Point mutations in a minibinder against a YncE family protein

The target is a YncE family protein from Sphingobacteriaceae, or possibly one domain of it.

Target sequence: MKQKFLPALLLLSLAIFQACKKDREENQPKEQETIGVYVLYEGTMGQNNSGIAYYDLKTSQSNPDYFKTVNGYDLGETANDLQQYGSKIYCVVTGKKDEKQSFVEVINPVTGKSIKRISFNGASSGFLPRYIAFHKNKAYVSNYDGKIRRIDTASLQIDEQQVETGGAMEKMAIVNDKLYVVNSDHYDFRDAPNKHTVSVIDLNTFTKIKDIPVTTNPVKIAGSKNGDVFVASSIPWGGIGTYQKINLQTDAVTSTFSASIGDITIHENKGFAIVDPYTSNPAVKELNLSTGELGNSFITDGTQLKSPNRISVNTLTNEIVVSDVPDYTSPGKAYYFKADGKLAVTITTGINPNSAVFIYGTK

Starting binder sequence: MTFEEFKEELREIAEEIAEEDPDFDVDEEMDIVEDNDIPGFDEFIERMSYYSHTGNDELYQLAGEARMLVRKYRDEYEAELE

In silico complex, binder last:
């Protein structure tokens, strides 16, 4: 009775599977490929020389000053974060302390033309924005003035509601409707009431839940639902660099590791870290998201870095761009690595490159 | 350059940093490189990176100059060990 049913069900399942497989192939989205790379560079403080390079992967054409070329005006100083969300690129320009030079530049990814320059200035000075992260059609911007601001990604308007951490904020990670933001020990904001913590923000209410104590001067943070949150602290004055694992369920530090970490980036179940960025032997290492241990060098072809600054992940291909700062007076480089750790392209940038954004097109 | 020339140049920059940052102890920071070895040079470079986020243009540029001087000397030092 049940045994006679099983062979017929298996044959029917195979036929149904073949039909579903064929329908899925016919209805599959058009295949995408990476067609270009934007690279943001900070420039030099006081020189007003931030910019965005563009490398066209189809033509191998490079323009290190692409933003100025297509827009006819300068990006400002000091540009710190470049991210794509939906149909737009968002560029965070910090500006100088005690001046009104703060903004978020919203850019068309296809043309490189500005859509809007969103002011991040108050009555007397800029908010000093640092990083941007996205969740459910909202952008969240960390600022040195101690407040997280929220932008509606459709209207490009800053909401009246904001969250105060009271810290000199740096990087953010968004996981499971929570925003984790580091409160640094920034020299210029050493009187800030909140330092060496990670603030946890409930994004359903846009309110602060708690502060997690961490090691001195947290500046980088990354996470995904496939792993915990990792926070990296820069070398404290006279101390040892660290990074820490924060459990997603408890929002508590579970492990602390000693290492000099320049950046951490996580995409799904893959983690990458810049290790020993200021030494003669800097590396990009894999990060085990379960244990928090650093693994093998990602770079497999002997490409040498001078002072790597940031990792950007191509989420389509699992390729990475590593920005590299040879010195503080010369144009930097962005190294585009294939997923096997072999260098594909060297991109010439401006001074002090950081974020990269990958542009996709249909084959 | 010689180690003594390197220390003289670095101290000049360190004293300018101390004018901009009252918490910067010139003698303490110079002691980091006194052993004339790679670990000391690497530590000094990393400590100067602390200033890469300051809004003080002079301090930012001076810390950058100090890092570049130490990196240059370190690279020469490593080349001579080969």
């Amino acid at each position: 009775m049940k045994q006679k049913f099983l062979p017929a069900l298996l044959l029917l399942s195979l036929a149904i599977f073949q039909a579903c497989k064929k329908d899925r192939e016919e209805n599959q989205p058009k295949e995408q490929e990476t067609i270009g790379v934007y690279v943001l560079y900070e420039g030099t403080m006081g020189q007003n020389n931030s910019g965005i390079a563009y490398y066209d992967l189809k033509t191998s054409q490079s323009n290190p000053d692409y933003f100025k070329t297509v827009n006819g005006y300068d990006l400002g100083e000091t540009a710190n974060d470049l991210q794509q969300y939906g149909s737009k690129i968002y560029c965070v320009v910090t500006g100088k302390k005690d001046e009104k030079q703060s903004f978020v530049e919203v850019i068309n990814p296809v043309t490189g033309k500005s859509i809007k320059r969103i002011s991040f200035n108050g009555a007397s000075s800029g908010f000093l924005p640092r990083y941007i992260a996205f969740h459910k059609n909202k952008a969240y911007v960390s600022n040195y003035d101690g407040k997280i601001r929220r932008i509606d990604t459709a209207s490009l308007q800053i909401d009246e509601q904001q969250v105060e951490t009271g810290g000199a904020m740096e990087k953010m990670a968004i996981v499971n409707d929570k925003l984790y933001v580091v409160n640094s020990d920034h020299y210029d904001f050493r009187d800030a009431p909140n330092k060496h913590t990670v603030s946890v923000i409930d994004l359903n209410t846009f309110t602060k839940i708690k502060d997690i104590p961490v090691t001195t001067n947290p500046v980088k943070i990354a996470g995904s639902k496939n792993g915990d949150v990792f926070v990296a602290s820069s070398i404290p004055w006279g101390g040892i660099g660290t990074y820490q694992k924060i459990n997603l369920q408890t929002d508590a530090v579970t492990s602390t590791f000693s290492a000099s970490i320049g950046d951490i980036t996580i995409h799904e179940n893959k983690g990458f870290a810049i290790v020993d960025p200021y030494t003669s032997n800097p590396a990009v290492k894999e990060l085990n998201l379960s244990t928090g241990e650093l693994g093998n060098s990602f770079i497999t072809d002997g490409t040498q870095l001078k002072s790597p600054n940031r990792i950007s992940v191509n989420t389509l291909t699992n390729e990475i761009v590593v920005s590299d700062v040879p010195d503080y007076t010369s144009p930097g480089k962005a190294y585009y690595f294939k997923a096997d750790g072999k260098l594909a392209v060297t991109i010439t940038t401006g001074i002090n490159p950081n974020s990269a954004v990958f542009i996709y097109g249909t084959k | 350059m010689t180690f003594e020339e390197f220390k003289e140049e670095l101290r000049e920059i360190a004293e300018e940093i101390a004018e901009e940052d009252p918490d910067f102890d010139v003698d303490e920071e110079m002691d980091i490189v006194e052993d004339n070895d790679i670990p000391g040079f690497d530590e000094f470079i990393e400590r100067m990176s602390y200033y890469s986020h300051t809004g003080n243009d002079e301090l930012y540029q001076l810390a950058g100059e100090a890092r570049m001087l130490v990196r240059k000397y370190r690279d020469e030092y490593e080349a001579e060990l080969e």

Every structure and binding outcome reported here is a computational prediction, not a measurement.

1. The first mutant is I45V, made in the starting binder, which serves as the baseline. I45, in helix 3, packs against target Y278. Predicted affinity goes down, and the mutant cannot be placed reliably on the target. Valine is one carbon shorter and may cover the aromatic ring less well.

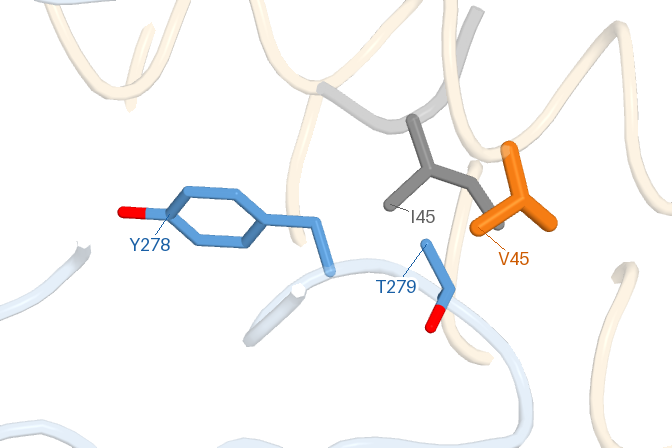
I45V near target Y278 and T279, with the old side chain in gray, the new one in orange and target residues in blue. Only one of the repeated predictions is pictured each time, with dashes for its possible hydrogen bonds; only those that persist from model to model count as bonds in the text.

2. Y50R changes a helix 3 tyrosine that rests against target Y187 and W237 and hydrogen-bonds to the backbone of target D185. Versus the baseline, the mutant is predicted to bind worse. Its binding geometry is uncertain. A flexible, charged arginine is probably a poor substitute for a rigid phenol among aromatic neighbors.

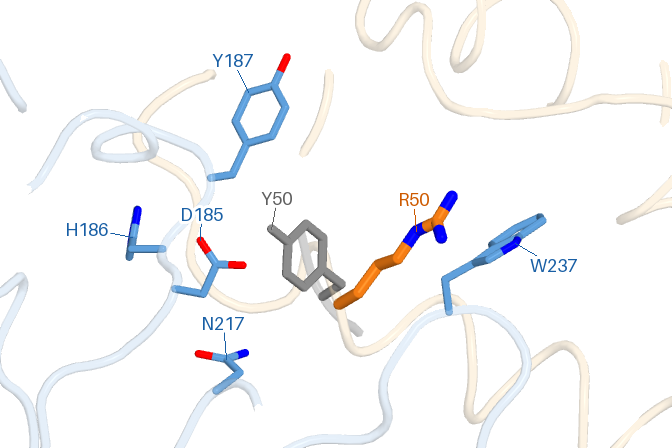
Y50R with target D185, Y187 and W237.

3. G55A adds a methyl group in the loop between helices 3 and 4, where the glycine backbone hydrogen-bonds to target D188. Once alanine is in the sequence, affinity is expected to be lower. No dependable binding mode emerges. Alanine can form the same backbone bond, so the contacts leave the loss unexplained.

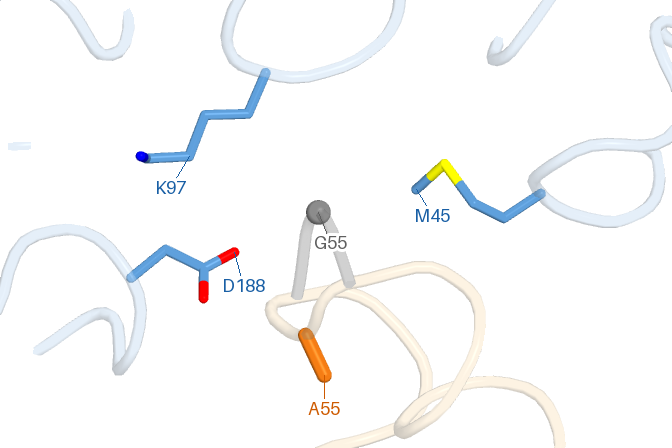
G55A laid onto the baseline pose, with target M45, K97 and D188.

4. R71L replaces a helix 4 arginine that hydrogen-bonds to the backbone of target P326. Predicted affinity falls sharply, and the binder's position becomes uncertain. Leucine has neither the reach nor the donor groups of arginine, which suggests that this bond helps anchor the helix.

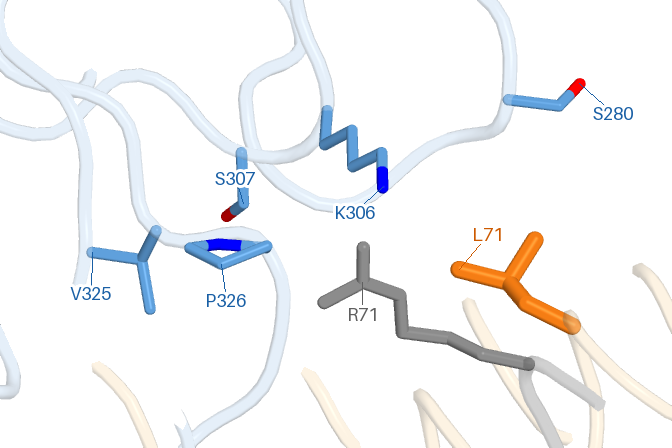
R71L with target S280, V325 and P326.

5. Y50F removes only the hydroxyl from the tyrosine that contacts target D185, Y187 and W237. Compared with the baseline, modelled binding is far worse, and no reliable complex is obtained. Since phenylalanine keeps the ring, the hydroxyl appears to matter, perhaps through the bond to the D185 backbone. Neither replacement at this position offers both a ring and a polar tip.

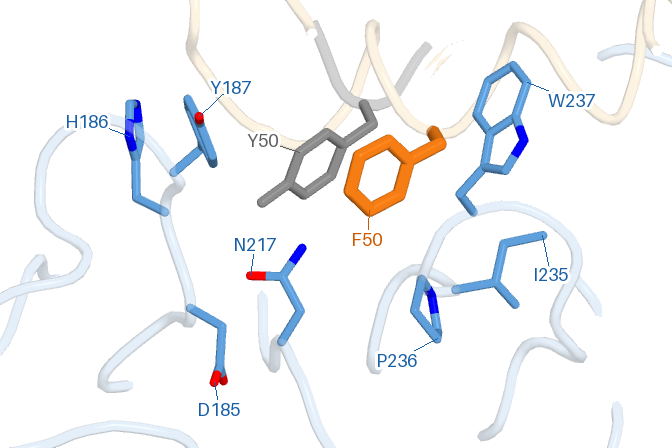
Y50F with target D185, H186, Y187 and W237.

6. E29M changes a helix 2 glutamate that lies against target W237. With methionine in place, predicted affinity is much higher, and this mutant becomes the baseline. M29 itself makes no lasting contact with the target. Binder H53 switches its hydrogen bond from target R130 to E42, and binder Y60 gains one to the backbone of target M45. Binder D21 loses its bond to target Y187, and binder D57 stops packing on M45. The gain may come from removing a charge beside the tryptophan ring, or from an indirect effect on how the binder sits.

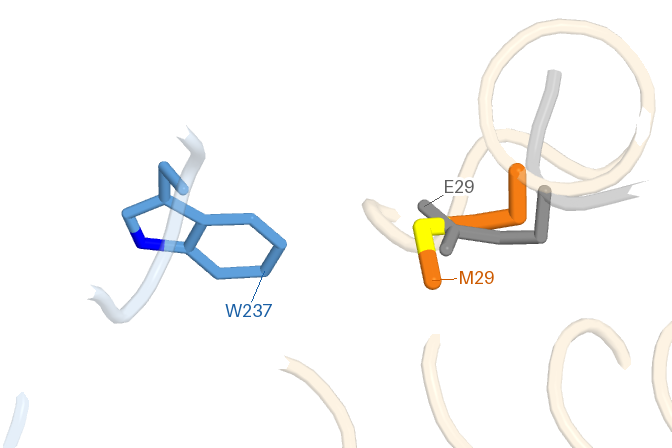
E29M with target W237.

7. N56R alters a loop residue that has no persistent target contact. Predicted affinity drops steeply, although R56 forms a hydrogen bond to target Y187. The new contact does not account for the result. One possibility is that asparagine supports the turn into helix 4 in a way that arginine cannot.

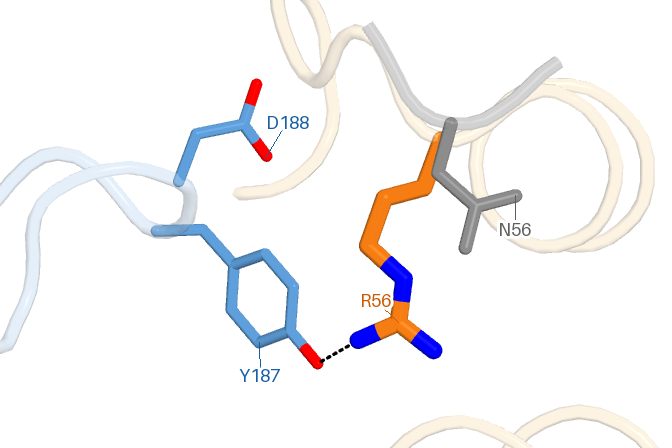
N56R with target Y187 and D188.

8. R47L replaces a helix 3 arginine that packs against target W237 and G238. Relative to the baseline, the mutant is computed to bind far worse. L47 still touches W237 but not G238, and the binder shifts. Binder Y50 and Y51 come away from target Y187, and binder E46 loses its hydrogen bond to target S260, while binder D57 regains contact with target M45. Arginine's long, flat-ended cation suits a tryptophan face and may hold the helix in register.

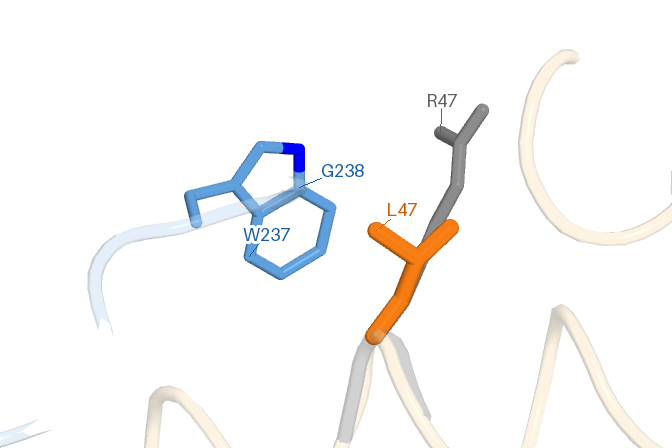
R47L with target W237 and G238, the old binder laid onto the new pose.

9. G55W puts a large aromatic side chain on the loop residue whose backbone bonds to target D188. With this mutation, expected affinity is about the same, and the baseline is retained. W55 keeps the backbone bond and lies against target M45, K96, K97, L128, Y144, H186, D188 and F189. Binder H53 also meets M45, but binder Y60 loses its packing on target T44 and its bond to the M45 backbone, and binder R74 leaves target T279. These gains and losses may cancel. Because tryptophan fits, simple crowding is unlikely to explain the G55A result.

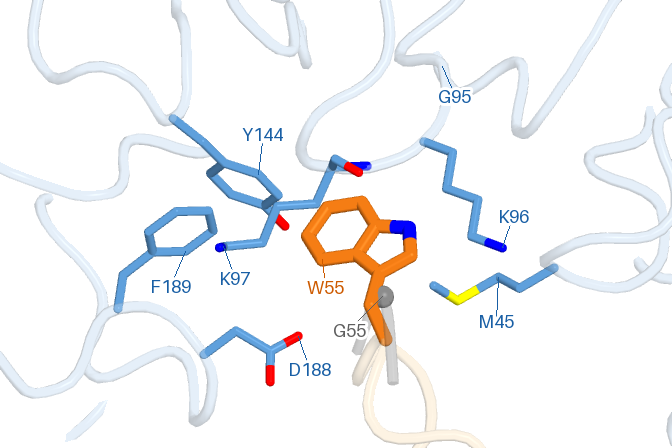
G55W with target M45, K96, K97, Y144, D188 and F189.

10. G64I replaces a glycine within helix 4 that makes no stable contact with the target. Predicted affinity goes up, and the mutation is carried forward with E29M in a new baseline. I64 makes no stable target contact either, and binder Y50 loses its packing on target P236, so the contacts do not explain the gain. Glycine tends to destabilize helices, and isoleucine may stiffen this one or improve packing within the binder.

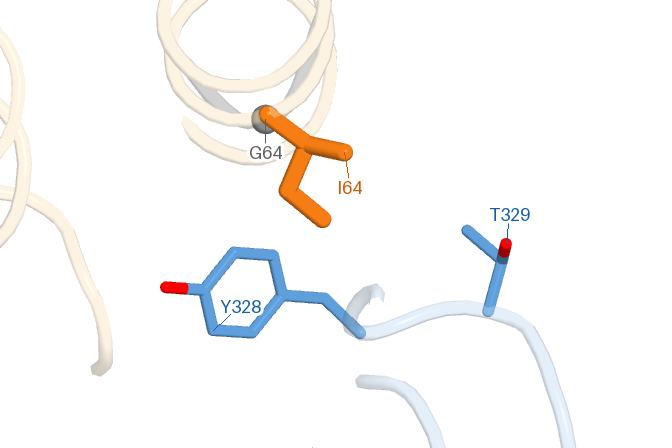
G64I with target Y328 and T329.

11. R47L is now made in the baseline carrying G64I, where R47 packs against target W237. Versus this baseline, predicted binding is far worse, and the mutant has no well-defined position on the target. The loss in both backgrounds supports a preference for arginine over a shorter hydrophobic residue beside W237.

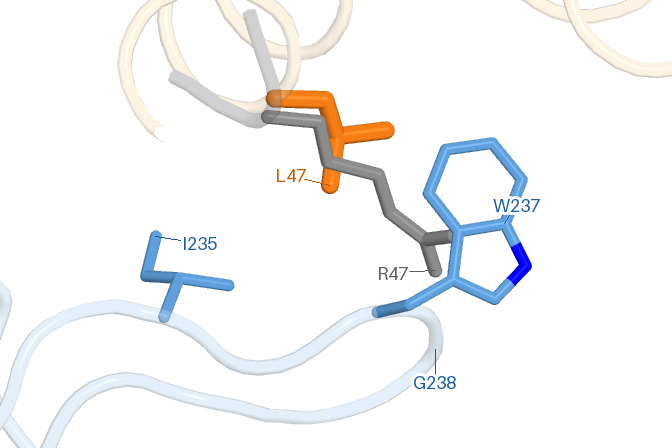
R47L with target I235, W237 and G238.

12. S52Q lengthens a polar residue in the loop after helix 3, where serine has no consistent target contact. Once glutamine is present, computed affinity is essentially unchanged, and the mutation is not kept. Q52 only grazes target Y278, while binder Y50 recovers its contact with target P236. The side chain probably engages too little surface to matter.

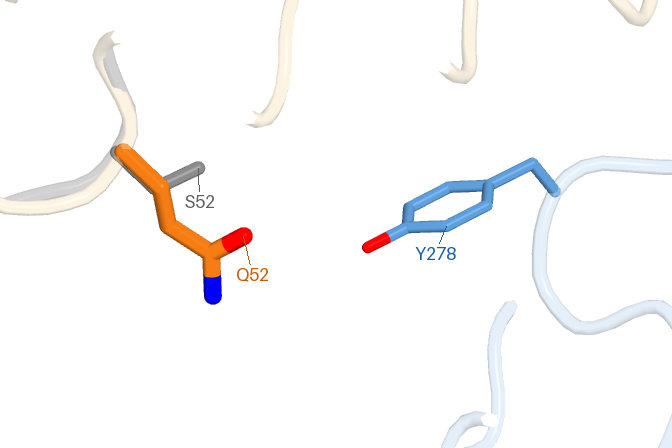
S52Q with target Y278.

13. Y60R changes a helix 4 tyrosine that packs against target T44 and M45 and hydrogen-bonds to the M45 backbone. Predicted affinity goes down by a large margin. R60 forms a salt bridge with target E42 in place of those contacts. Binder H53 also loses its backbone bond to target H186, and binder R74 its contact with target T279. The ion pair apparently cannot replace a ring seated against this loop.

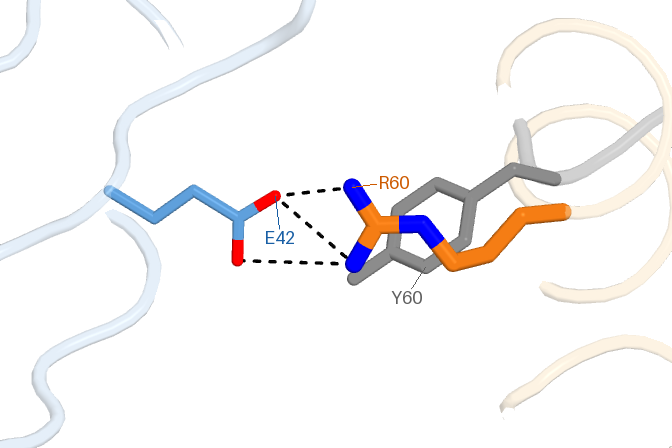
Y60R with target E42, the old binder laid onto the new pose.

14. G55W is made in the baseline carrying G64I, where the G55 backbone still bonds to target D188. The mutant is predicted to bind about as well as the baseline and is not adopted. W55 preserves that bond and contacts target M45, K96, K97, L128, Y144, D188 and F189. Binder Y50 gains a hydrogen bond to the backbone of target D185, while binder E46 loses contact with target I235. Burying charged target groups may offset the benefit of the added packing.

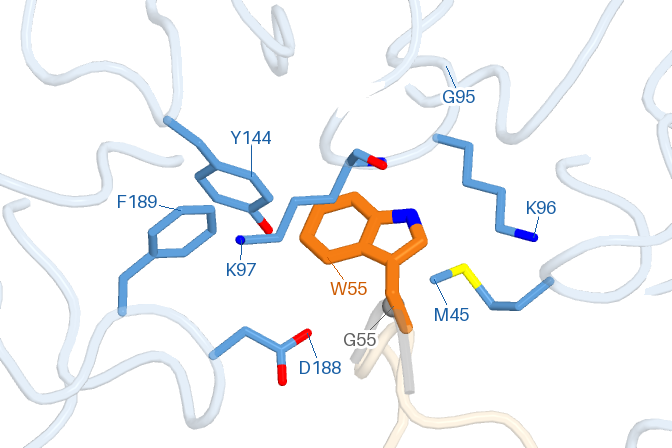
G55W in the G64I background, with target M45, K96, K97, Y144, D188 and F189.

The best design carries E29M and G64I. It has a confidently modelled interface and is predicted to bind far better than the starting binder.

Final binder sequence: MTFEEFKEELREIAEEIAEEDPDFDVDEMMDIVEDNDIPGFDEFIERMSYYSHTGNDELYQLAIEARMLVRKYRDEYEAELE

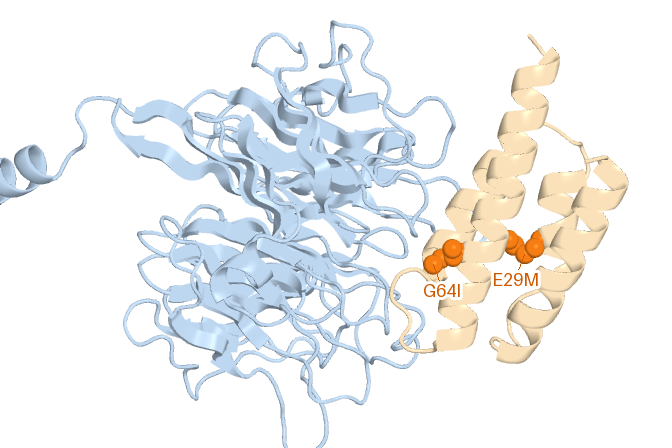
The final complex, with the target in pale blue, the binder in pale orange and the side chains changed by E29M and G64I as orange spheres.

Against this target, the predictions favor a binder whose helices 3 and 4 and connecting loop meet the target's surface loops. Helix 3 addresses aromatic residues, with isoleucine preferred over valine at 45 against target Y278, arginine at 47 against W237, and tyrosine at 50 against Y187 and W237. The preference for the Y50 hydroxyl comes from the starting binder, and its bond to target D185 is not a steady feature of the final model. Helix 4 needs tyrosine at 60 against target T44 and M45, and a long hydrogen-bond donor, arginine, at 71 for the P326 backbone. In the loop, the backbone at 55 bonds to target D188, and asparagine is preferred over arginine at 56. Binder E46, D57, R74 and E78 add polar contacts with target S260, K96, the Y278 backbone and S280, respectively, but are untested.

The predictions also favor methionine over glutamate at 29 and isoleucine over glycine at 64, although neither holds a steady target contact. They argue against shortening I45, placing alanine at 55, replacing either key tyrosine, or exchanging R47 or R71 for leucine. Added contacts alone, whether from tryptophan at 55, glutamine at 52 or arginine at 56, bring no predicted gain in affinity.